Changing a minibinder against eukaryotic translation initiation factor 5A-1

The target is eukaryotic translation initiation factor 5A-1 from Anthozoa.

Target sequence: MVGLDIFTGRKYEDICPSTHNMNVPNVSRKDFQLVNIEEGFTHLMDDGGDVREDMKVPEGDLGKEIQTKFDNGDEFMCTVLKAVGEEQIIAVKSSAKKD

Starting binder, 82 residues: SNNSRNWFVVVKEEEGRPFVIAFNPDGKIIFALDLDDNGKYFFIKIYRDKKTGKVIFERLSLDEARKELPPYVIDRMIELLQ

Nothing here rests on measurement; every structure and every effect on binding is a prediction.

1. The first step made I44→A and F57→V in the starting binder, which served as the current lead. I44 had rested against target L81 and I90, and F57 had covered target L81, A83, E86 and Q88. Judged against the lead, the variant's predicted hold was looser, and it was dropped. A44 only grazed L81, while V57 reached just L81 and Q88. The smaller side chains probably left this largely nonpolar patch underfilled.

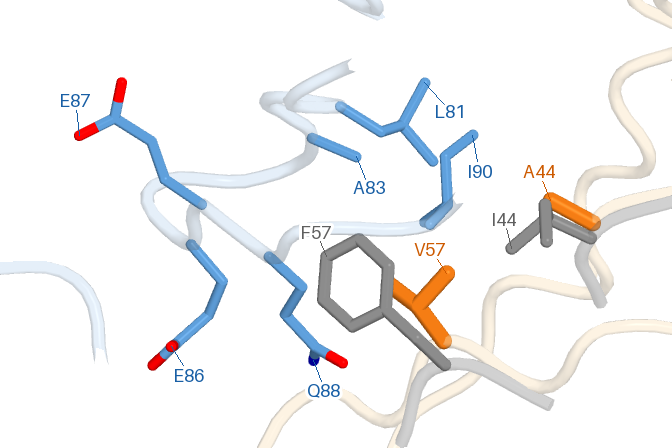
F57→V and I44→A near target L81, A83, Q88 and I90, with old side chains gray, new ones orange and target residues blue. Here and below, any dashes link polar atoms that lie close in one sampled model; the description keeps to bonds found in a majority of the models.

2. Next came F8→I, K12→W, F23→Y and D37→I. F8 had no regular contact, K12 hydrogen-bonded to the backbone of target V27, F23 touched target V24, and D37 formed a salt bridge with target K93 and hydrogen bonds with S94. When these changes were introduced, predicted binding weakened, so none was kept. Y23 gained a hydrogen bond to target P25, but W12 and I37 lost their predecessors' polar bonds, which may have outweighed it.

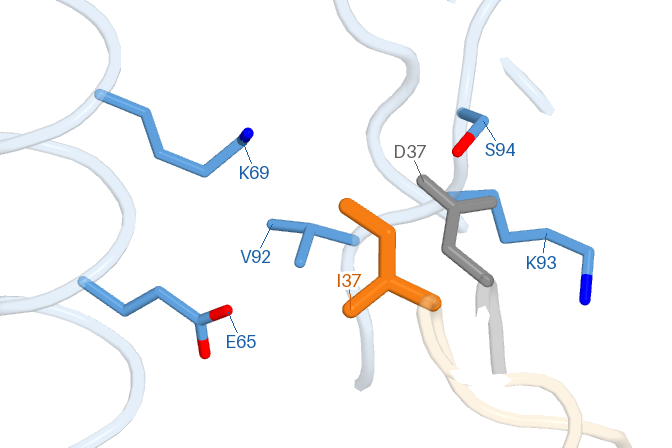
D37→I beside target V92, K93 and S94.

3. This step combined V11→A, R17→Y, F23→M and F57→I. V11 made no lasting contact, R17 paired with target D31, and the two phenylalanines lay against target V24 and the L81 patch. With these included, the binder was expected to underperform the current lead and was set aside. Y17 lost the salt bridge, M23 lost V24, and I57 no longer reached target A83. Any of these losses could have contributed.

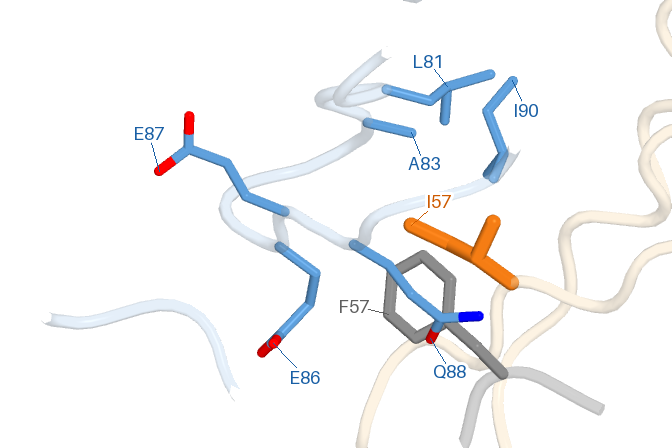
F57→I with target L81, A83, E86 and Q88.

4. W7→L altered a binder loop residue with no regular contact, and F57→E replaced the ring over target L81 and A83. In the presence of both, modelled binding appeared greatly diminished, and the lead stood. L7 found target I6, but E57 kept only Q88. A carboxylate was probably ill suited to a greasy patch bordered by the target's acidic E86.

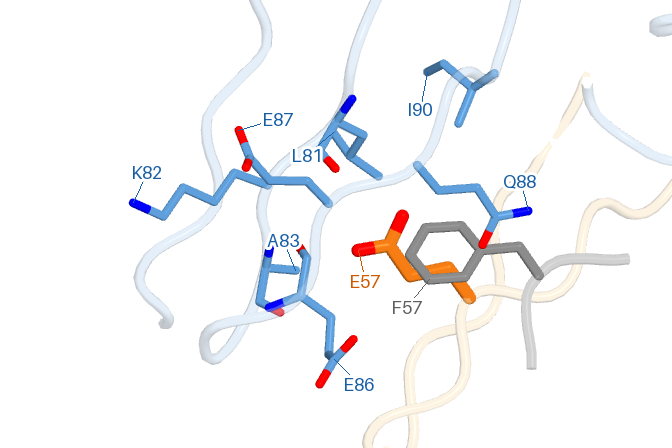
F57→E among target L81, A83, E86, E87 and Q88.

5. The changes were E14→A, F19→Y, R48→K and F57→H. E14 and F19 had lain along the target's V27–R29 stretch, R48 had brushed target V84, and F57 had covered the L81 patch. The set sharply weakened predicted binding and was discarded. A14 and Y19 stayed beside target R29, but H57 lost A83 and E86, and the binder's K12 and D37 lost bonds to target V27 and K93. The cost may have been spread across the interface.

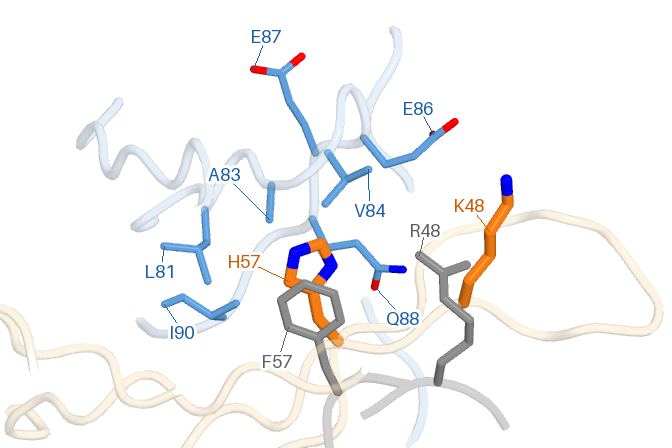
F57→H and R48→K near target L81, A83, V84 and Q88.

6. W7→F was paired with F57→G, again changing the unengaged loop residue and the ring on target L81. Compared with the current lead, the computed grip was looser, and the pair was not retained. F7 made no lasting contact, and G57 offered only a backbone hydrogen bond to target Q88. The binder's F42 and I44 also lost contacts, suggesting that the ring had helped seat its neighbors.

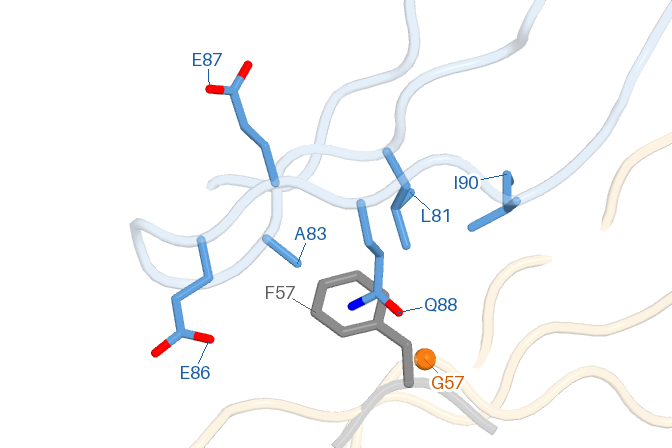
F57→G opposite target L81, A83, E86 and Q88.

7. This step made E15→D, F19→P, V55→P and R76→T. E15 had touched target K30 and D31, F19 target V27–R29, and V55 target V84 and E86, while R76 was unengaged. With the changes in place, predicted binding stayed about the same, so the lead remained. D15 disengaged and P19 made only faint contact, but P55 kept both partners. As the binder resettled, T76 met target I6 and D34 paired with target K93, perhaps offsetting the losses.

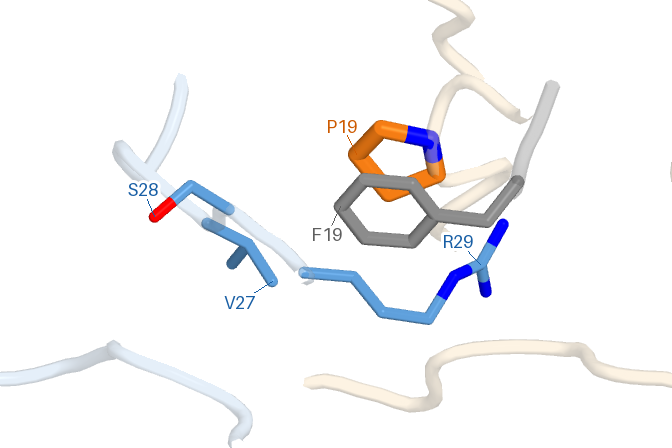
F19→P by target V27, S28 and R29, with the old binder overlaid on the new pose.

8. I21→L and F23→W changed neighbors on the binder's second strand that had touched target V27 and V24, respectively. As long as both were included, the binder was predicted to outbind the current lead, and this variant took its place. L21 stayed on V27, while W23 spanned V24 and P25. The broader ring plausibly covered more of this nonpolar loop, although the two changes were not tested separately.

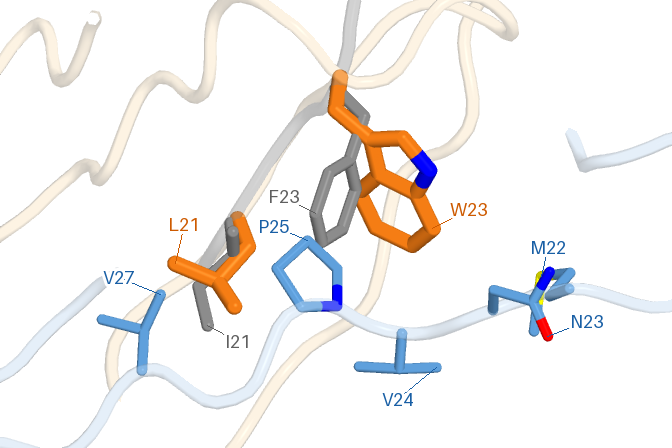
F23→W and I21→L near target V24, P25 and V27, with the old binder overlaid on the new pose.

9. Next were R17→K, I30→A, I44→R and V55→W. R17 had paired with target D31, I30 had touched target P25 and V27, I44 target L81 and I90, and V55 target V84 and E86. In their presence, predicted binding appeared far weaker, and they were rejected. No reliable bound arrangement emerged, so new contacts could not be read. Placing arginine's charge against nonpolar residues was one possible cause.

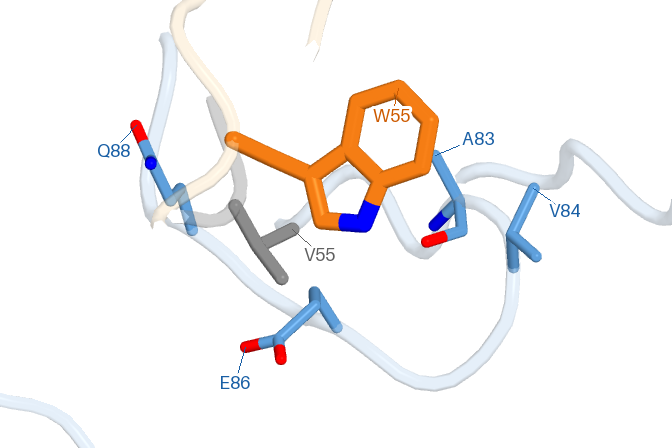
V55→W with target A83, V84, E86 and Q88.

10. This step tried F8→S, W23→Y, R66→K and Y72→E. F8 now touched target M22 and W23 covered target V24 and P25, while the two helix residues had no regular partner. The changes had little effect on predicted binding and were not carried forward. S8 only skimmed the target, but Y23 kept both loop contacts and hydrogen-bonded to the P25 backbone. Tyrosine therefore seemed a workable substitute for tryptophan.

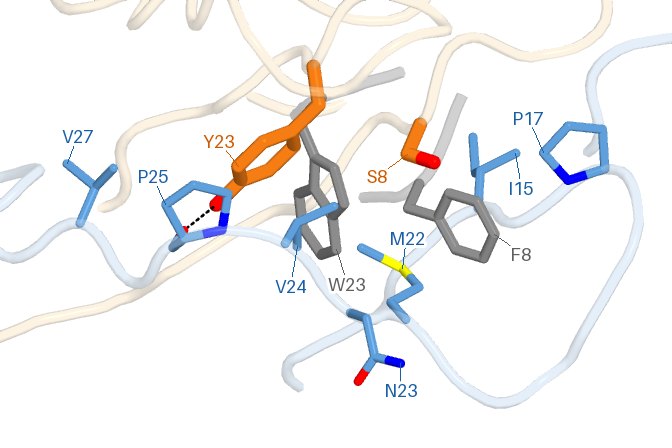
W23→Y and F8→S near target I15, M22, V24 and P25.

11. F8→R, E14→G, E15→D and N24→L came together. F8 had touched target M22, E14 target S28 and R29, and E15 target K30, close to acidic D31; N24 was unengaged. Judged against the current lead, the predicted hold was firmer, and the variant became the new lead. G14 kept a backbone hydrogen bond to R29, D15 bonded to the D31 backbone, and R8 and L24 made no lasting contact. The turn around binder positions 14 and 15 may have fitted better, but the contacts did not clearly explain the gain.

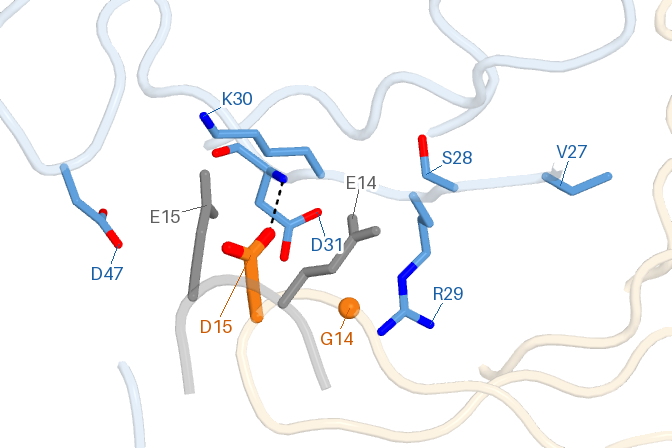
E15→D and E14→G along target S28, R29, K30 and D31.

12. The changes were R8→E, F19→E, I44→Y and R59→V. R8 was unengaged, F19 lay along target V27–R29, I44 touched target L81 and I90, and R59 hydrogen-bonded to the I90 backbone. Once they were introduced, computed binding fell steeply, and the lead was unchanged. E19 gained a salt bridge to target R29, which Y44 also reached, but the backbone bonds involving binder G14, D15 and R59 disappeared. Crowding around R29 may have displaced the binder's turn.

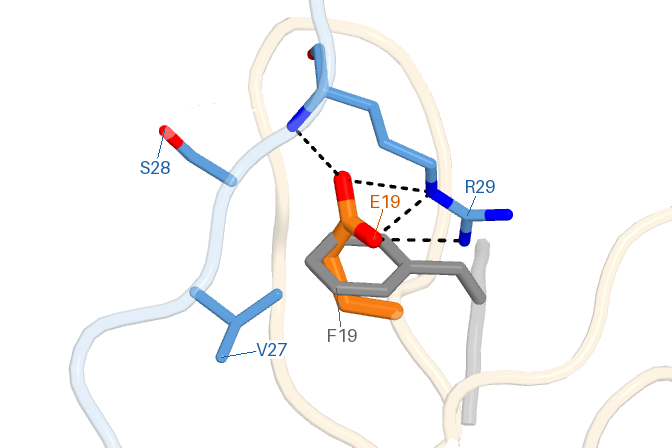
F19→E beside target V27, S28 and R29, with the old binder overlaid on the new pose.

13. This step combined R8→H, E13→Y, D15→E and V55→P. R8 and E13 had no regular partners, D15 met target K30 and D31, and V55 met target V84 and E86. Carrying all four, the binder was expected to fall far short of the current lead and was abandoned. Its placement was too uncertain to interpret. P55 had been tolerated in step 7 and E15 was the original residue, so no single cause stood out.

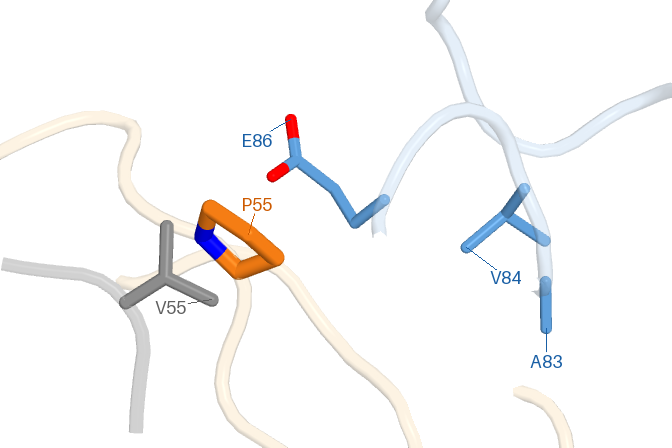
V55→P with target A83, V84 and E86.

14. Y72→M and L80→E changed two residues of the binder's second helix, neither in regular contact with the target. In their presence, modelled binding appeared essentially unaffected, and the lead was kept. The new side chains did not engage the target either, which probably explained the tolerance.

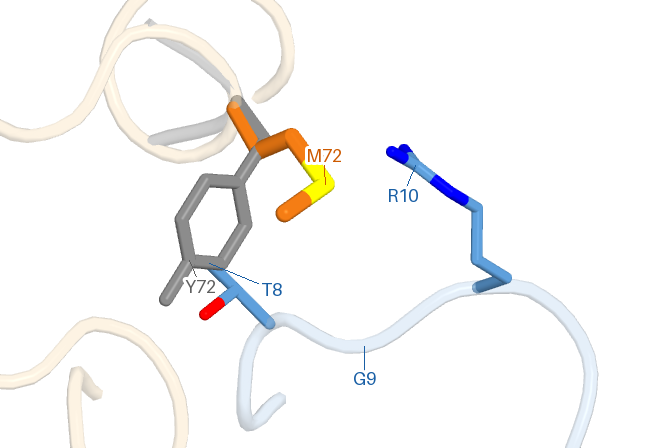
Y72→M with target T8, G9 and R10, the old binder overlaid on the new pose.

15. R5→L altered an unengaged loop residue, and W23→T replaced the ring over target V24 and P25. The pair greatly weakened predicted binding and was dropped. L5 found no partner, T23 merely brushed P25, and binder G14 and R17 lost their backbone bonds to target R29. Together with the methionine of step 3, this suggested that position 23 needed an aromatic face.

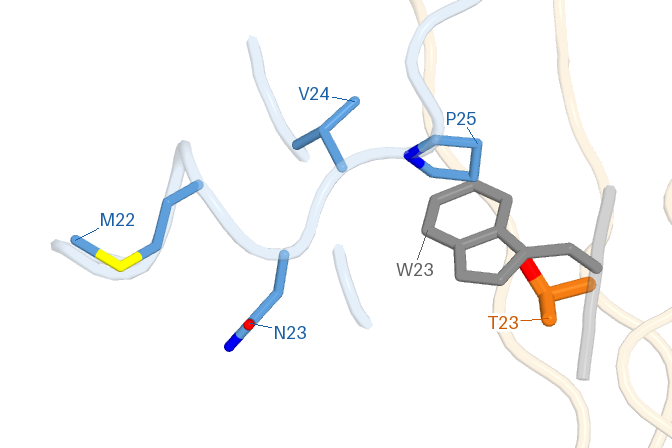
W23→T beside target M22, N23, V24 and P25.

16. Next came R17→L, D37→H, F57→M and L80→E. R17 and D37 had formed salt bridges with target D31 and K93, F57 had covered the L81 patch, and L80 was unengaged. Against the current lead, the predicted hold was much looser, so the set was discarded. Both bridges vanished, and M57 kept target E86 and Q88 but lost L81, A83 and I90. Since L80→E had been tolerated in step 14, the other three changes were the likelier causes.

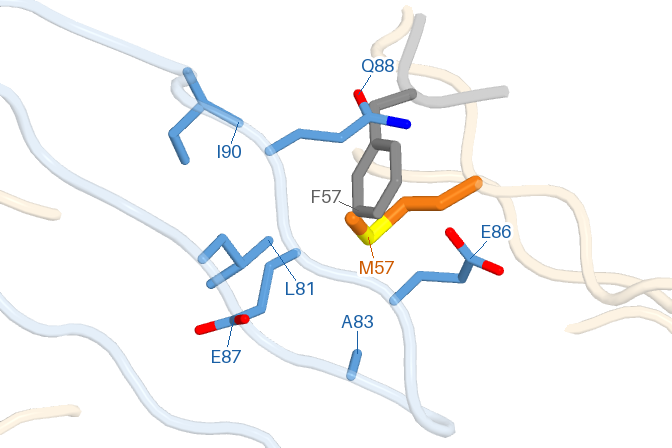
F57→M near target L81, A83, E86, Q88 and I90.

17. This step made A32→T, D37→T, R59→M and R76→T. A32 had grazed target L81, D37 had bonded to target K93 and S94, R59 had bonded to the backbone of target I90, and R76 was unengaged. When these were introduced, predicted binding weakened, and none was retained. T37 and M59 still touched K93 and I90, but without polar bonds. Simple contact, including that of T76 with target I6, apparently did not make up the difference.

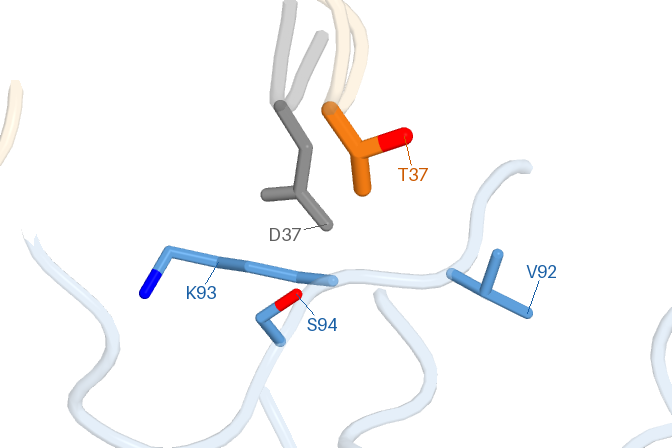
D37→T next to target V92, K93 and S94.

18. I44→V trimmed the side chain resting on target L81 and I90, and Y72→M changed an unengaged helix residue. With both included, the binder was predicted to track the current lead closely and did not replace it. V44 kept both partners, and M72 had none. Unlike the alanine of step 1, valine seemed large enough to fill the space.

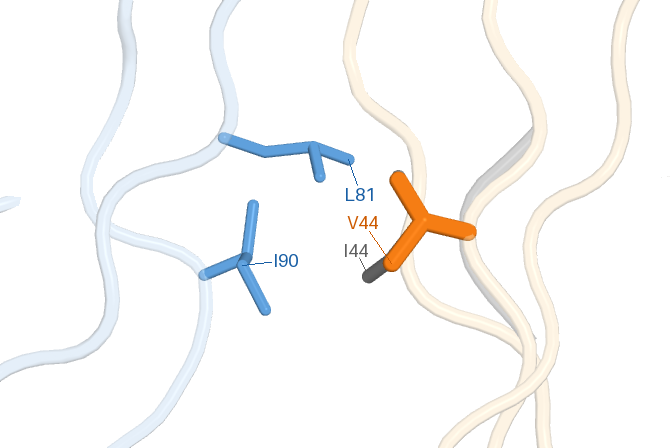
I44→V against target L81 and I90.

19. D34→S was paired with Y72→F. D34 had formed a salt bridge with target R29, while Y72 had no regular contact. In their presence, computed binding appeared diminished, and the lead stood. S34 still hydrogen-bonded to R29 and F72 reached target I15, but binder D37 lost its bridge to target K93. Position 72 had tolerated other changes, so removing D34's charge was the more likely cause.

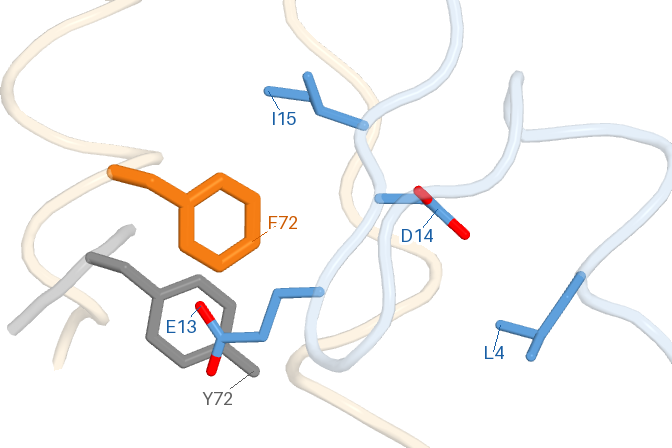
Y72→F near target L4, E13, D14 and I15.

The best design overall was the lead from step 11, carrying I21→L and F23→W along with F8→R, E14→G, E15→D and N24→L. Its predicted binding was far better than that of the starting binder, and its interface was modelled with confidence.

Final sequence: SNNSRNWRVVVKEGDGRPFVLAWLPDGKIIFALDLDDNGKYFFIKIYRDKKTGKVIFERLSLDEARKELPPYVIDRMIELLQ

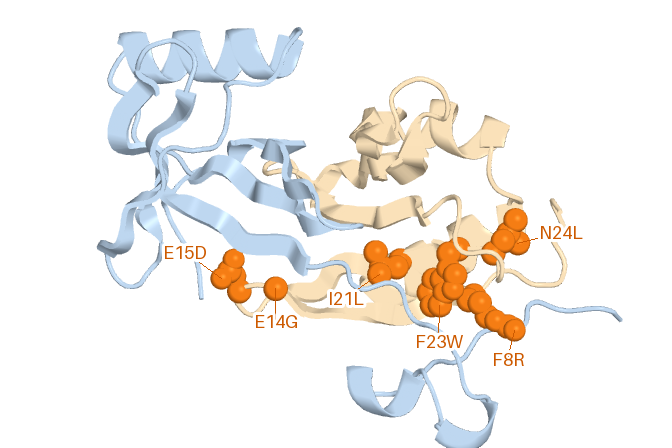
The final complex, with the target pale blue, the binder pale orange and side chains that differ from the start shown as orange spheres.

Although changes always came in groups, the predictions favored two nonpolar anchors. One was a broad aromatic at binder position 23, tryptophan or tyrosine, over target V24 and P25, with L21 and I30 against target V27. The other was F57 with isoleucine or valine at position 44, covering target L81, A83 and I90. Every variant that replaced F57 was predicted to bind less well.

Around these anchors, the predictions favored backbone hydrogen bonds from binder G14, R17 and P18 to target R29, and side chains at K12, D15 and R59 that could bond to the target's backbone. They also favored matched charges: binder R17 with target D31, D34 with R29, and D37 with K93. Binder positions 72 and 80 were permissive. The changes to avoid, on this computed evidence, were shrinking either aromatic anchor, placing charge on the L81 patch, and trading those charged partners for neutral side chains.